Nanobody mutants against a DUF1573 domain-containing protein

An arginine on a β-strand of the target lay against a leucine of the starting nanobody and formed salt bridges with acidic residues from CDR1 and CDR3. Around it, the site mixed charged side chains with hydrophobic ones. The target was a DUF1573 domain-containing protein from Desulfobacula sp., possibly a single domain of it.

Target sequence: MKKKTIFYLIWVIVFSISSCYAQDWELIGEKSVVGKKKVTDIEINNQGTSYKKIRFGVKNTALTIRKIIAYSQDGQKYEIDSPSYIKKDEFSPSISFSEKGIKLIKVRLIYRTKRHVIVQLYGIKAST

Starting nanobody sequence: EVQLQASGGGLVQAGGSLRLSCAASGSSFKVLDMAWYRQSPGKERELVAKSYFEKPYLADSVKGRFTISNDAAKNTVDLQMNSLKPEDTAVYYCNAEVVYDPDPDGDVEDVWGQGTQVTVSS

Structure prediction before any mutation:
């Protein structure tokens, strides 16, 4: 009598390697500011482009952001009342807009800093 | 407390011109920006023009016909409206974004004018 053959079921887990497109943060504005001023505007270098995300980078010293007002070409403004503290050479949390993005004209910051700070505004374009 | 006084509206035939003026007054404030908005019946208020320091903004529908200018020393903004069309008929509102001095928080406040009617007949 032939022995029964034991079949091992091998579960092959096929891991799909998803191509993760790196988010392309683009420098879209920059401003040097001092601590005695509490409000500043950062104009957008590439007006007419729709951005779905923005974030801030800081150089030279730390920055406290109290409020952000983003101004779009269609007359809308977006008040982001989300205070954040950004250490030198670090980035803020990102701010997301709609999937189609907004055509930014400028961003207004209500801010605090102890010394001269270079504030850099970055954006991610909305898909074409 | 900042108040905006606007003037210059009225009735004009198509192809005509109007100039709107707006002045901010009050004590212990600084104007950051001034703008003109408009609202037609049944529509939402829309930005027409905004005086950004070096680069004024104009809505696409008014580019080439309207010009915005400001006098920072007088806290005034003007809107020159040329080649007017019936679709420019609206209530026009002056807006200013201001900070008060002293204001330890440095917050920005929107101030609005009463509105002035512009009517463009065919």
């Amino acid at each position: 009598m032939k022995k029964k053959t034991i079949f091992y079921l091998i579960w092959v887990i096929v891991f799909s390697i998803s191509s993760c497109y790196a988010q392309d943060w683009e420098l879209i504005g920059e401003k040097s500011v001092v601590g005695k001023k509490k409000v500043t505007d950062i104009e957008i270098n590439n007006q007419g482009t729709s951005y779905k995300k923005i974030r801030f980078g800081v150089k030279n010293t730390a920055l406290t952001i109290r409020k952000i007002i983003a101004y779009s070409q269609d007359g809308q403004k977006y008040e982001i009342d989300s205070p954040s503290y950004i250490k030198k050479d670090e980035f803020s949390p990102s701010i997301s807009f709609s999937e189609k993005g907004i055509k930014l004209i400028k961003v207004r910051l209500i801010y605090r800093t102890k010394r001269h700070v270079i504030v850099q505004l970055y954006g991610i374009k909305a898909s074409t | 407390e900042v108040q905006l006084q606007a003037s210059g509206g009225g009735l004009v035939q198509a192809g005509g011109s109007l100039r709107l003026s707006c002045a901010a007054s009050g004590s212990s404030f600084k104007v950051l920006d001034m703008a003109w908005y408009r609202q037609s019946p049944g529509k939402e208020r829309e930005l027409v023009a905004k005086s950004y320091f070096e680069k004024p903004y104009l809505a696409d529908s008014v580019k080439g016909r309207f010009t915005i200018s400001n006098d920072a020393a007088k806290n005034t903004v003007d809107l020159q409206m040329n080649s007017l069309k019936p679709e420019d008929t609206a209530v026009y509102y002056c807006n200013a974004e201001v900070v008060y001095d002293p204001d330890p928080d440095g917050d920005v406040e929107d101030v609005w004018g009463q509105g002035t009617q512009v009517t463009v007949s065919s």

All structures and changes in binding came from computation, not experiment. Residues were numbered sequentially along each chain, without an antibody numbering scheme. Every mutant was made from and compared with the reference, meaning the best design up to that point.

1. G106P in CDR3 was expected to enhance affinity. The glycine had only grazed target K38, V39 and I110, whereas the proline rested against K38. Its ring probably supplied nonpolar surface for the lysine's hydrocarbon stem and may also have stiffened the loop. This mutant became the reference.

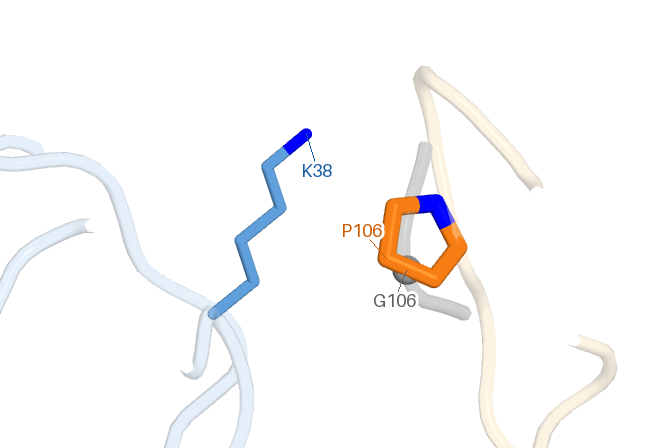
G106P beside target K38, with the old side chain in gray, the new one in orange and target residues in blue. Dashes in these pictures mark polar contacts in a single prediction; the text counts only contacts that most of the models share.

2. Computed binding went down with Y57I in CDR2. The tyrosine had lain against target Q73 and hydrogen-bonded to its backbone. Isoleucine, shorter and without a hydroxyl, did neither and merely brushed target I105. Binder K50 also came near the like charge of target K77. The tyrosine was kept.

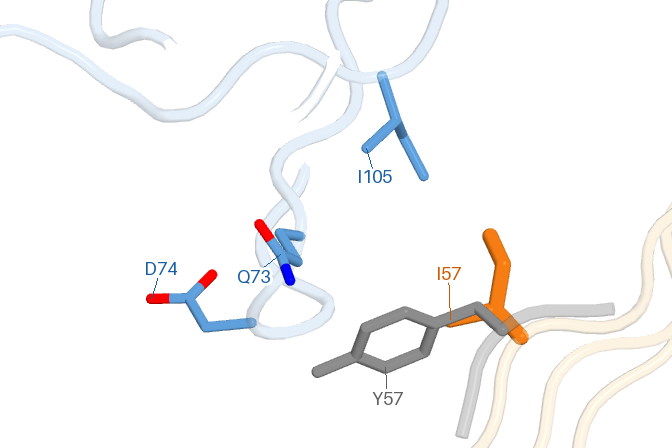
Y57I with target Q73, D74 and I105.

3. Y52K, also in CDR2, was expected to reduce affinity sharply. The tyrosine had packed against target I105 and K106. The mutant could not be placed on the target with confidence, so its contacts were unknown. A positive charge beside target K106 was a plausible cause, and the mutation was discarded.

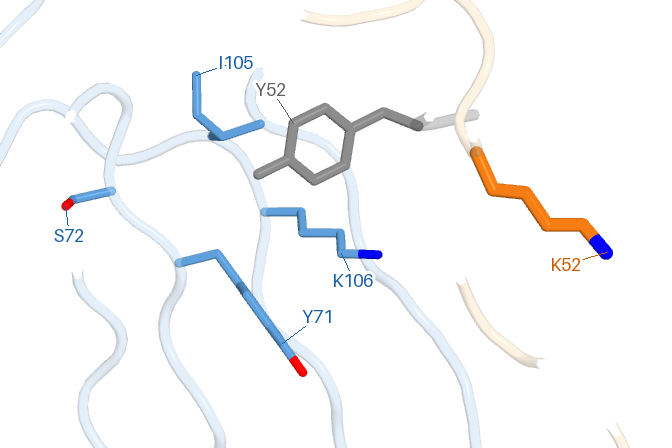
Y52K, superposed on the earlier design's pose, with target Y71, S72, I105 and K106.

4. The Y52M mutant was expected to be a stronger binder. Methionine kept the tyrosine's contact with target K106 and exchanged I105 for E43, while the backbone of neighboring binder F53 gained a hydrogen bond to E43. A flexible, uncharged side chain may have let CDR2 settle closer to that strand. Y52M was carried forward alongside G106P.

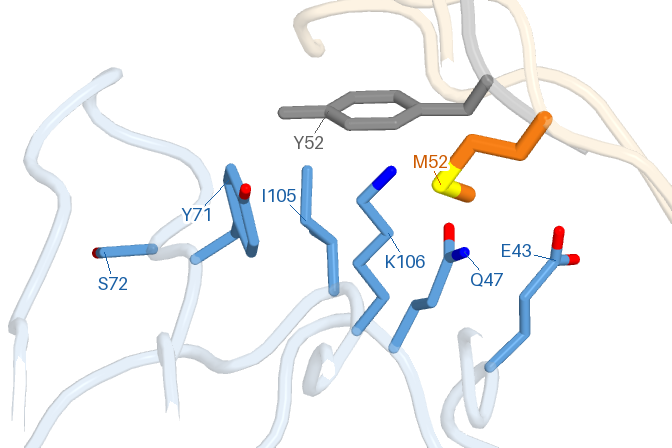
Y52M among target E43, Q47, Y71, S72, I105 and K106.

5. Y57Q lowered computed binding. Glutamine hydrogen-bonded to the backbone of target S72 and Q73, but gave up the tyrosine's packing against Q73 and I105. Binder M52 also traded its contact with target E43 for one with I105. The new hydrogen bonds apparently did not repay the loss of the ring, and the reference was unchanged.

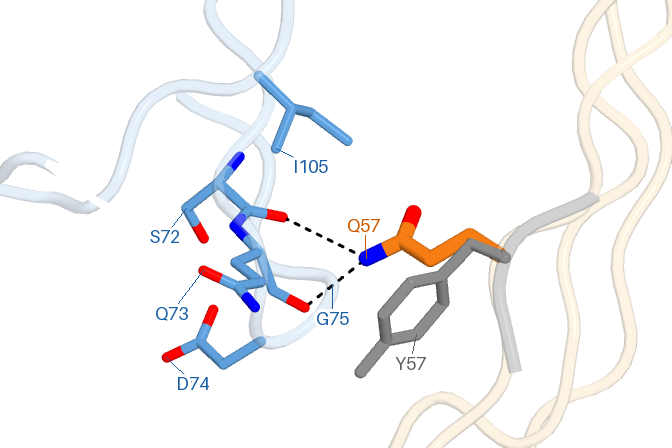
Y57Q, with the old binder superposed on the new pose, near target S72, Q73, D74, G75 and I105.

6. A large gain in affinity was predicted for K50M in CDR2. The lysine had leaned on target Y71, with its charge close to target K106. Methionine made only glancing contact with either, so the benefit probably came from removing repulsion. Elsewhere, binder M52 reached target I105, binder V108 regained target I110, and binder N95 hydrogen-bonded to target K77. The reference now carried G106P, Y52M and K50M.

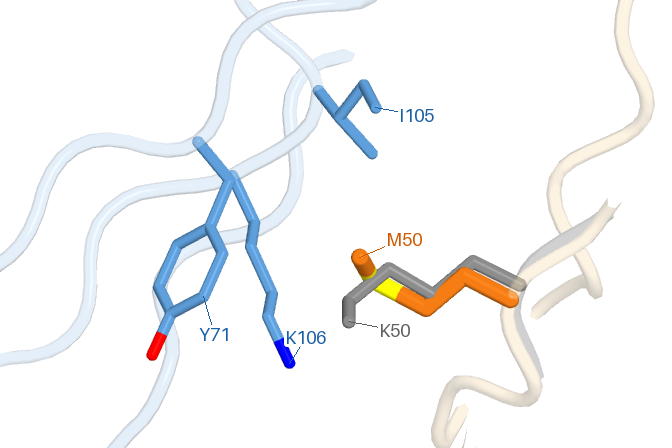
K50M with target Y71, I105 and K106.

7. Computed binding fell steeply with L32S in CDR1. The leucine had nestled against target V39 and R108, the arginine at the heart of the site. Serine scarcely reached target R108 and K106, probably leaving that nonpolar surface uncovered. New packing by binder M50, V99 and D101 did not compensate, and the leucine stayed.

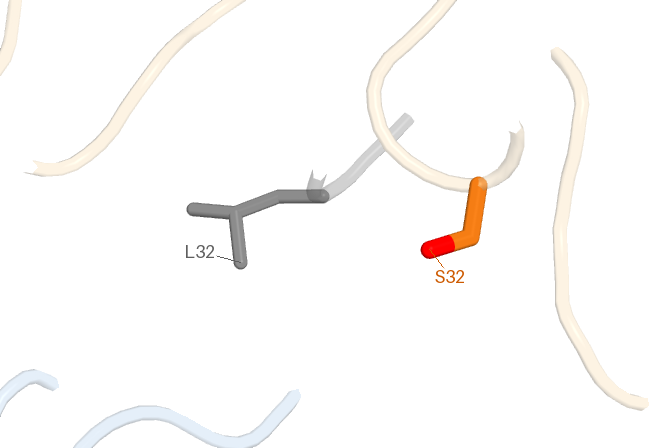
L32S, with the old binder superposed on the new pose and no target residue close enough to be drawn.

8. E54S in CDR2 left predicted affinity essentially unchanged. The glutamate had packed against target E43 despite their like charges. Serine kept the backbone hydrogen bond to E43 and added one from its side chain, but lost the packing, and binder P104 lost its backbone hydrogen bond to target R112. These effects may have canceled. The mutation was not adopted.

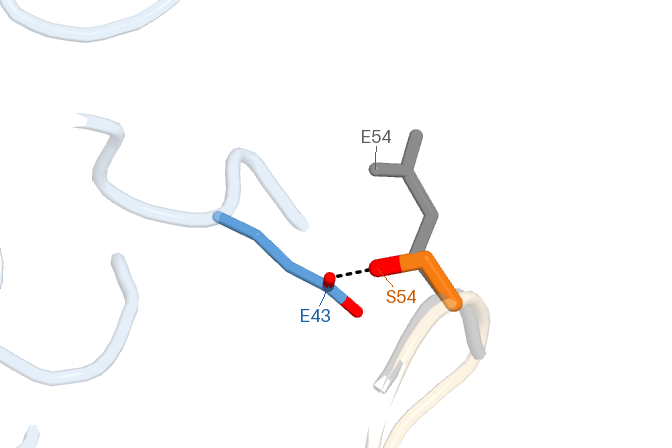
E54S beside target E43.

9. The L32T mutant was expected to be a much weaker binder. Threonine hydrogen-bonded to target R108 in place of the leucine's packing on V39 and R108, and binder D33 lost its salt bridge to that arginine. A polar contact thus seemed a poor substitute for hydrophobic cover, and the reference stood.

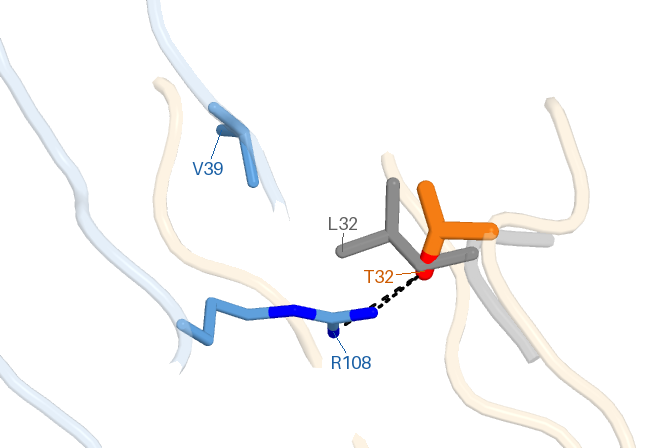
L32T with target V39 and R108.

10. V108E in CDR3 was expected to reduce affinity greatly. The valine had sat on target I69 and I110. Glutamate left both isoleucines and paired with target K67, close to the like charge of target E79, while binder D107 lost its own salt bridge to K67. The mutant appeared to have sacrificed hydrophobic packing merely to replace one ion pair with another, and was set aside.

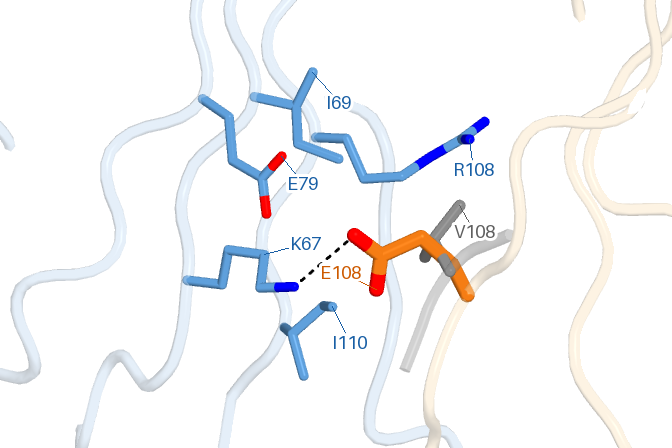
V108E among target K67, I69, E79, R108 and I110.

11. With Y57K, computed binding went down substantially. Lysine lay against target Q73 and I105, as the tyrosine had, but binder M52 lost I105 and the backbones of binder F53 and E54 lost their hydrogen bonds to target E43. The ring may have helped seat CDR2, and added positive charge probably suited this lysine-rich face poorly. The mutation was dropped.

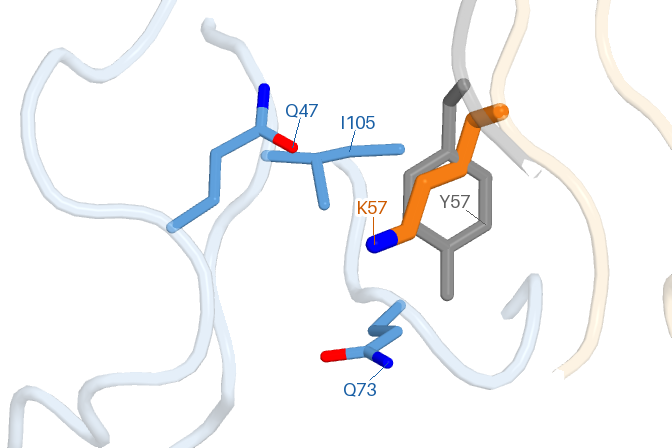
Y57K with target Q47, Q73 and I105.

12. L32F was predicted to weaken binding markedly. Phenylalanine touched the same target residues as leucine, V39 and R108, but CDR3 contacts changed. Binder V108 left target I69 for V39 and R108, and binder E97 no longer packed against target K77. The ring may have been too bulky, although the contacts did not fully explain so large a loss. Leucine was retained.

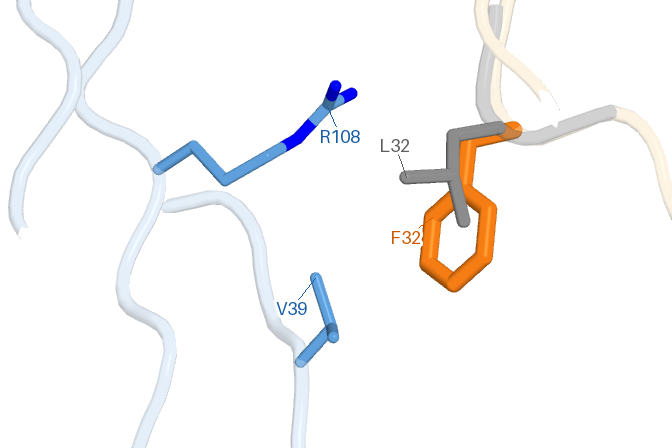
L32F against target V39 and R108.

13. Computed binding was about the same with N95R at the base of CDR3. The asparagine had hydrogen-bonded to target K77, whereas arginine found no lasting partner on the target. Binder Y37 and K55 gained hydrogen bonds with target G75 and E43, respectively. The bond to K77 was therefore either minor or compensated, and the reference remained as it was.

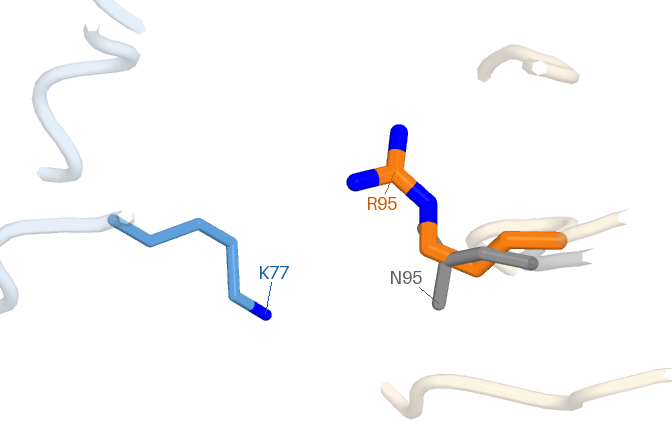
N95R near target K77.

14. The L32V mutant was expected to be a weaker binder. Valine kept the leucine's contact with target R108 but fell short of V39, and binder D33 lost its salt bridge to R108. The loss was milder than with serine, threonine or phenylalanine, suggesting that a smaller aliphatic side chain partly filled the role. It was not taken forward.

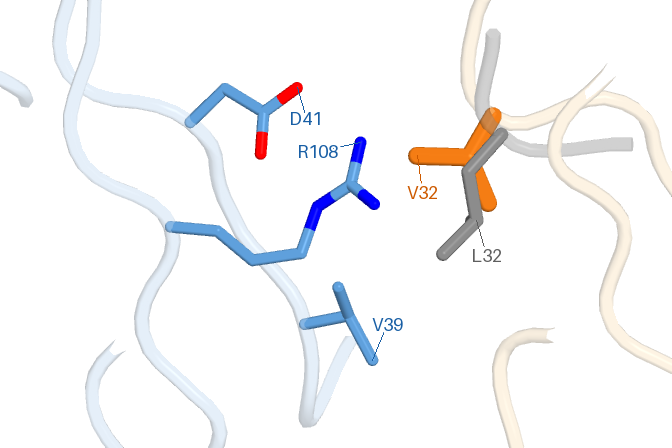
L32V with target V39, D41 and R108.

15. D105F in CDR3 made no appreciable difference to predicted affinity. The aspartate had formed salt bridges with target R66 and R112, and phenylalanine packed against both instead, while binder P104 lost its backbone hydrogen bond to R112. Aromatic contact with the arginines may have roughly replaced the ion pairs. The aspartate was kept.

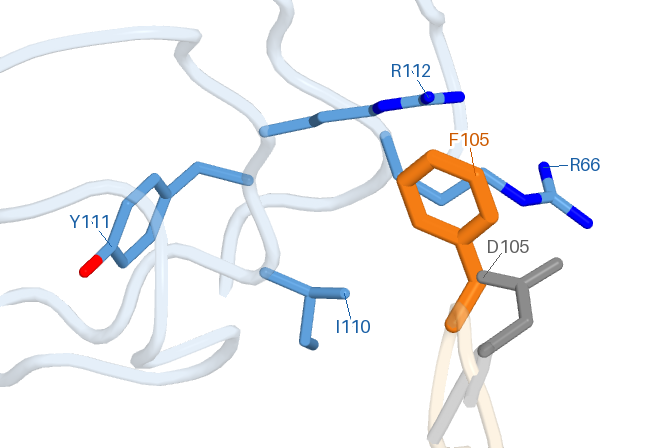
D105F with target R66, I110, Y111 and R112.

The best design overall was mutant 6, combining G106P, Y52M and K50M. It was expected to be a much stronger binder than the starting nanobody, and its interface was modeled with confidence.

Final nanobody sequence: EVQLQASGGGLVQAGGSLRLSCAASGSSFKVLDMAWYRQSPGKERELVAMSMFEKPYLADSVKGRFTISNDAAKNTVDLQMNSLKPEDTAVYYCNAEVVYDPDPDPDVEDVWGQGTQVTVSS

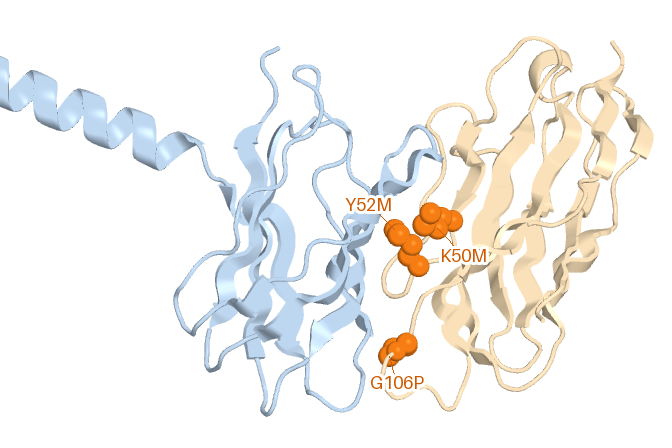
The final complex, with the target in pale blue, the binder in pale orange and the side chains that differ from the start as orange spheres.

Overall, the predictions favored well-fitted nonpolar side chains set among acidic partners for the target's basic residues. Binder position 32 called for leucine against target V39 and R108, since smaller, polar and aromatic replacements all fared worse. Binder position 108 favored valine over glutamate on target I69 and I110, and position 57 favored tyrosine against target Q73 and I105. Methionine suited binder positions 50 and 52, near target K106, and proline suited position 106, beside target K38.

Binder D33, E97, D107 and D110 formed salt bridges with target K106, R108, K77 and K67, although none of the four was mutated to test its contribution. Binder positions 54, 95 and 105 tolerated the one substitution tried at each. The predictions argued against lysine at binder positions 50, 52 and 57, and against trading close packing at positions 32, 57 and 108 for a new hydrogen bond or salt bridge.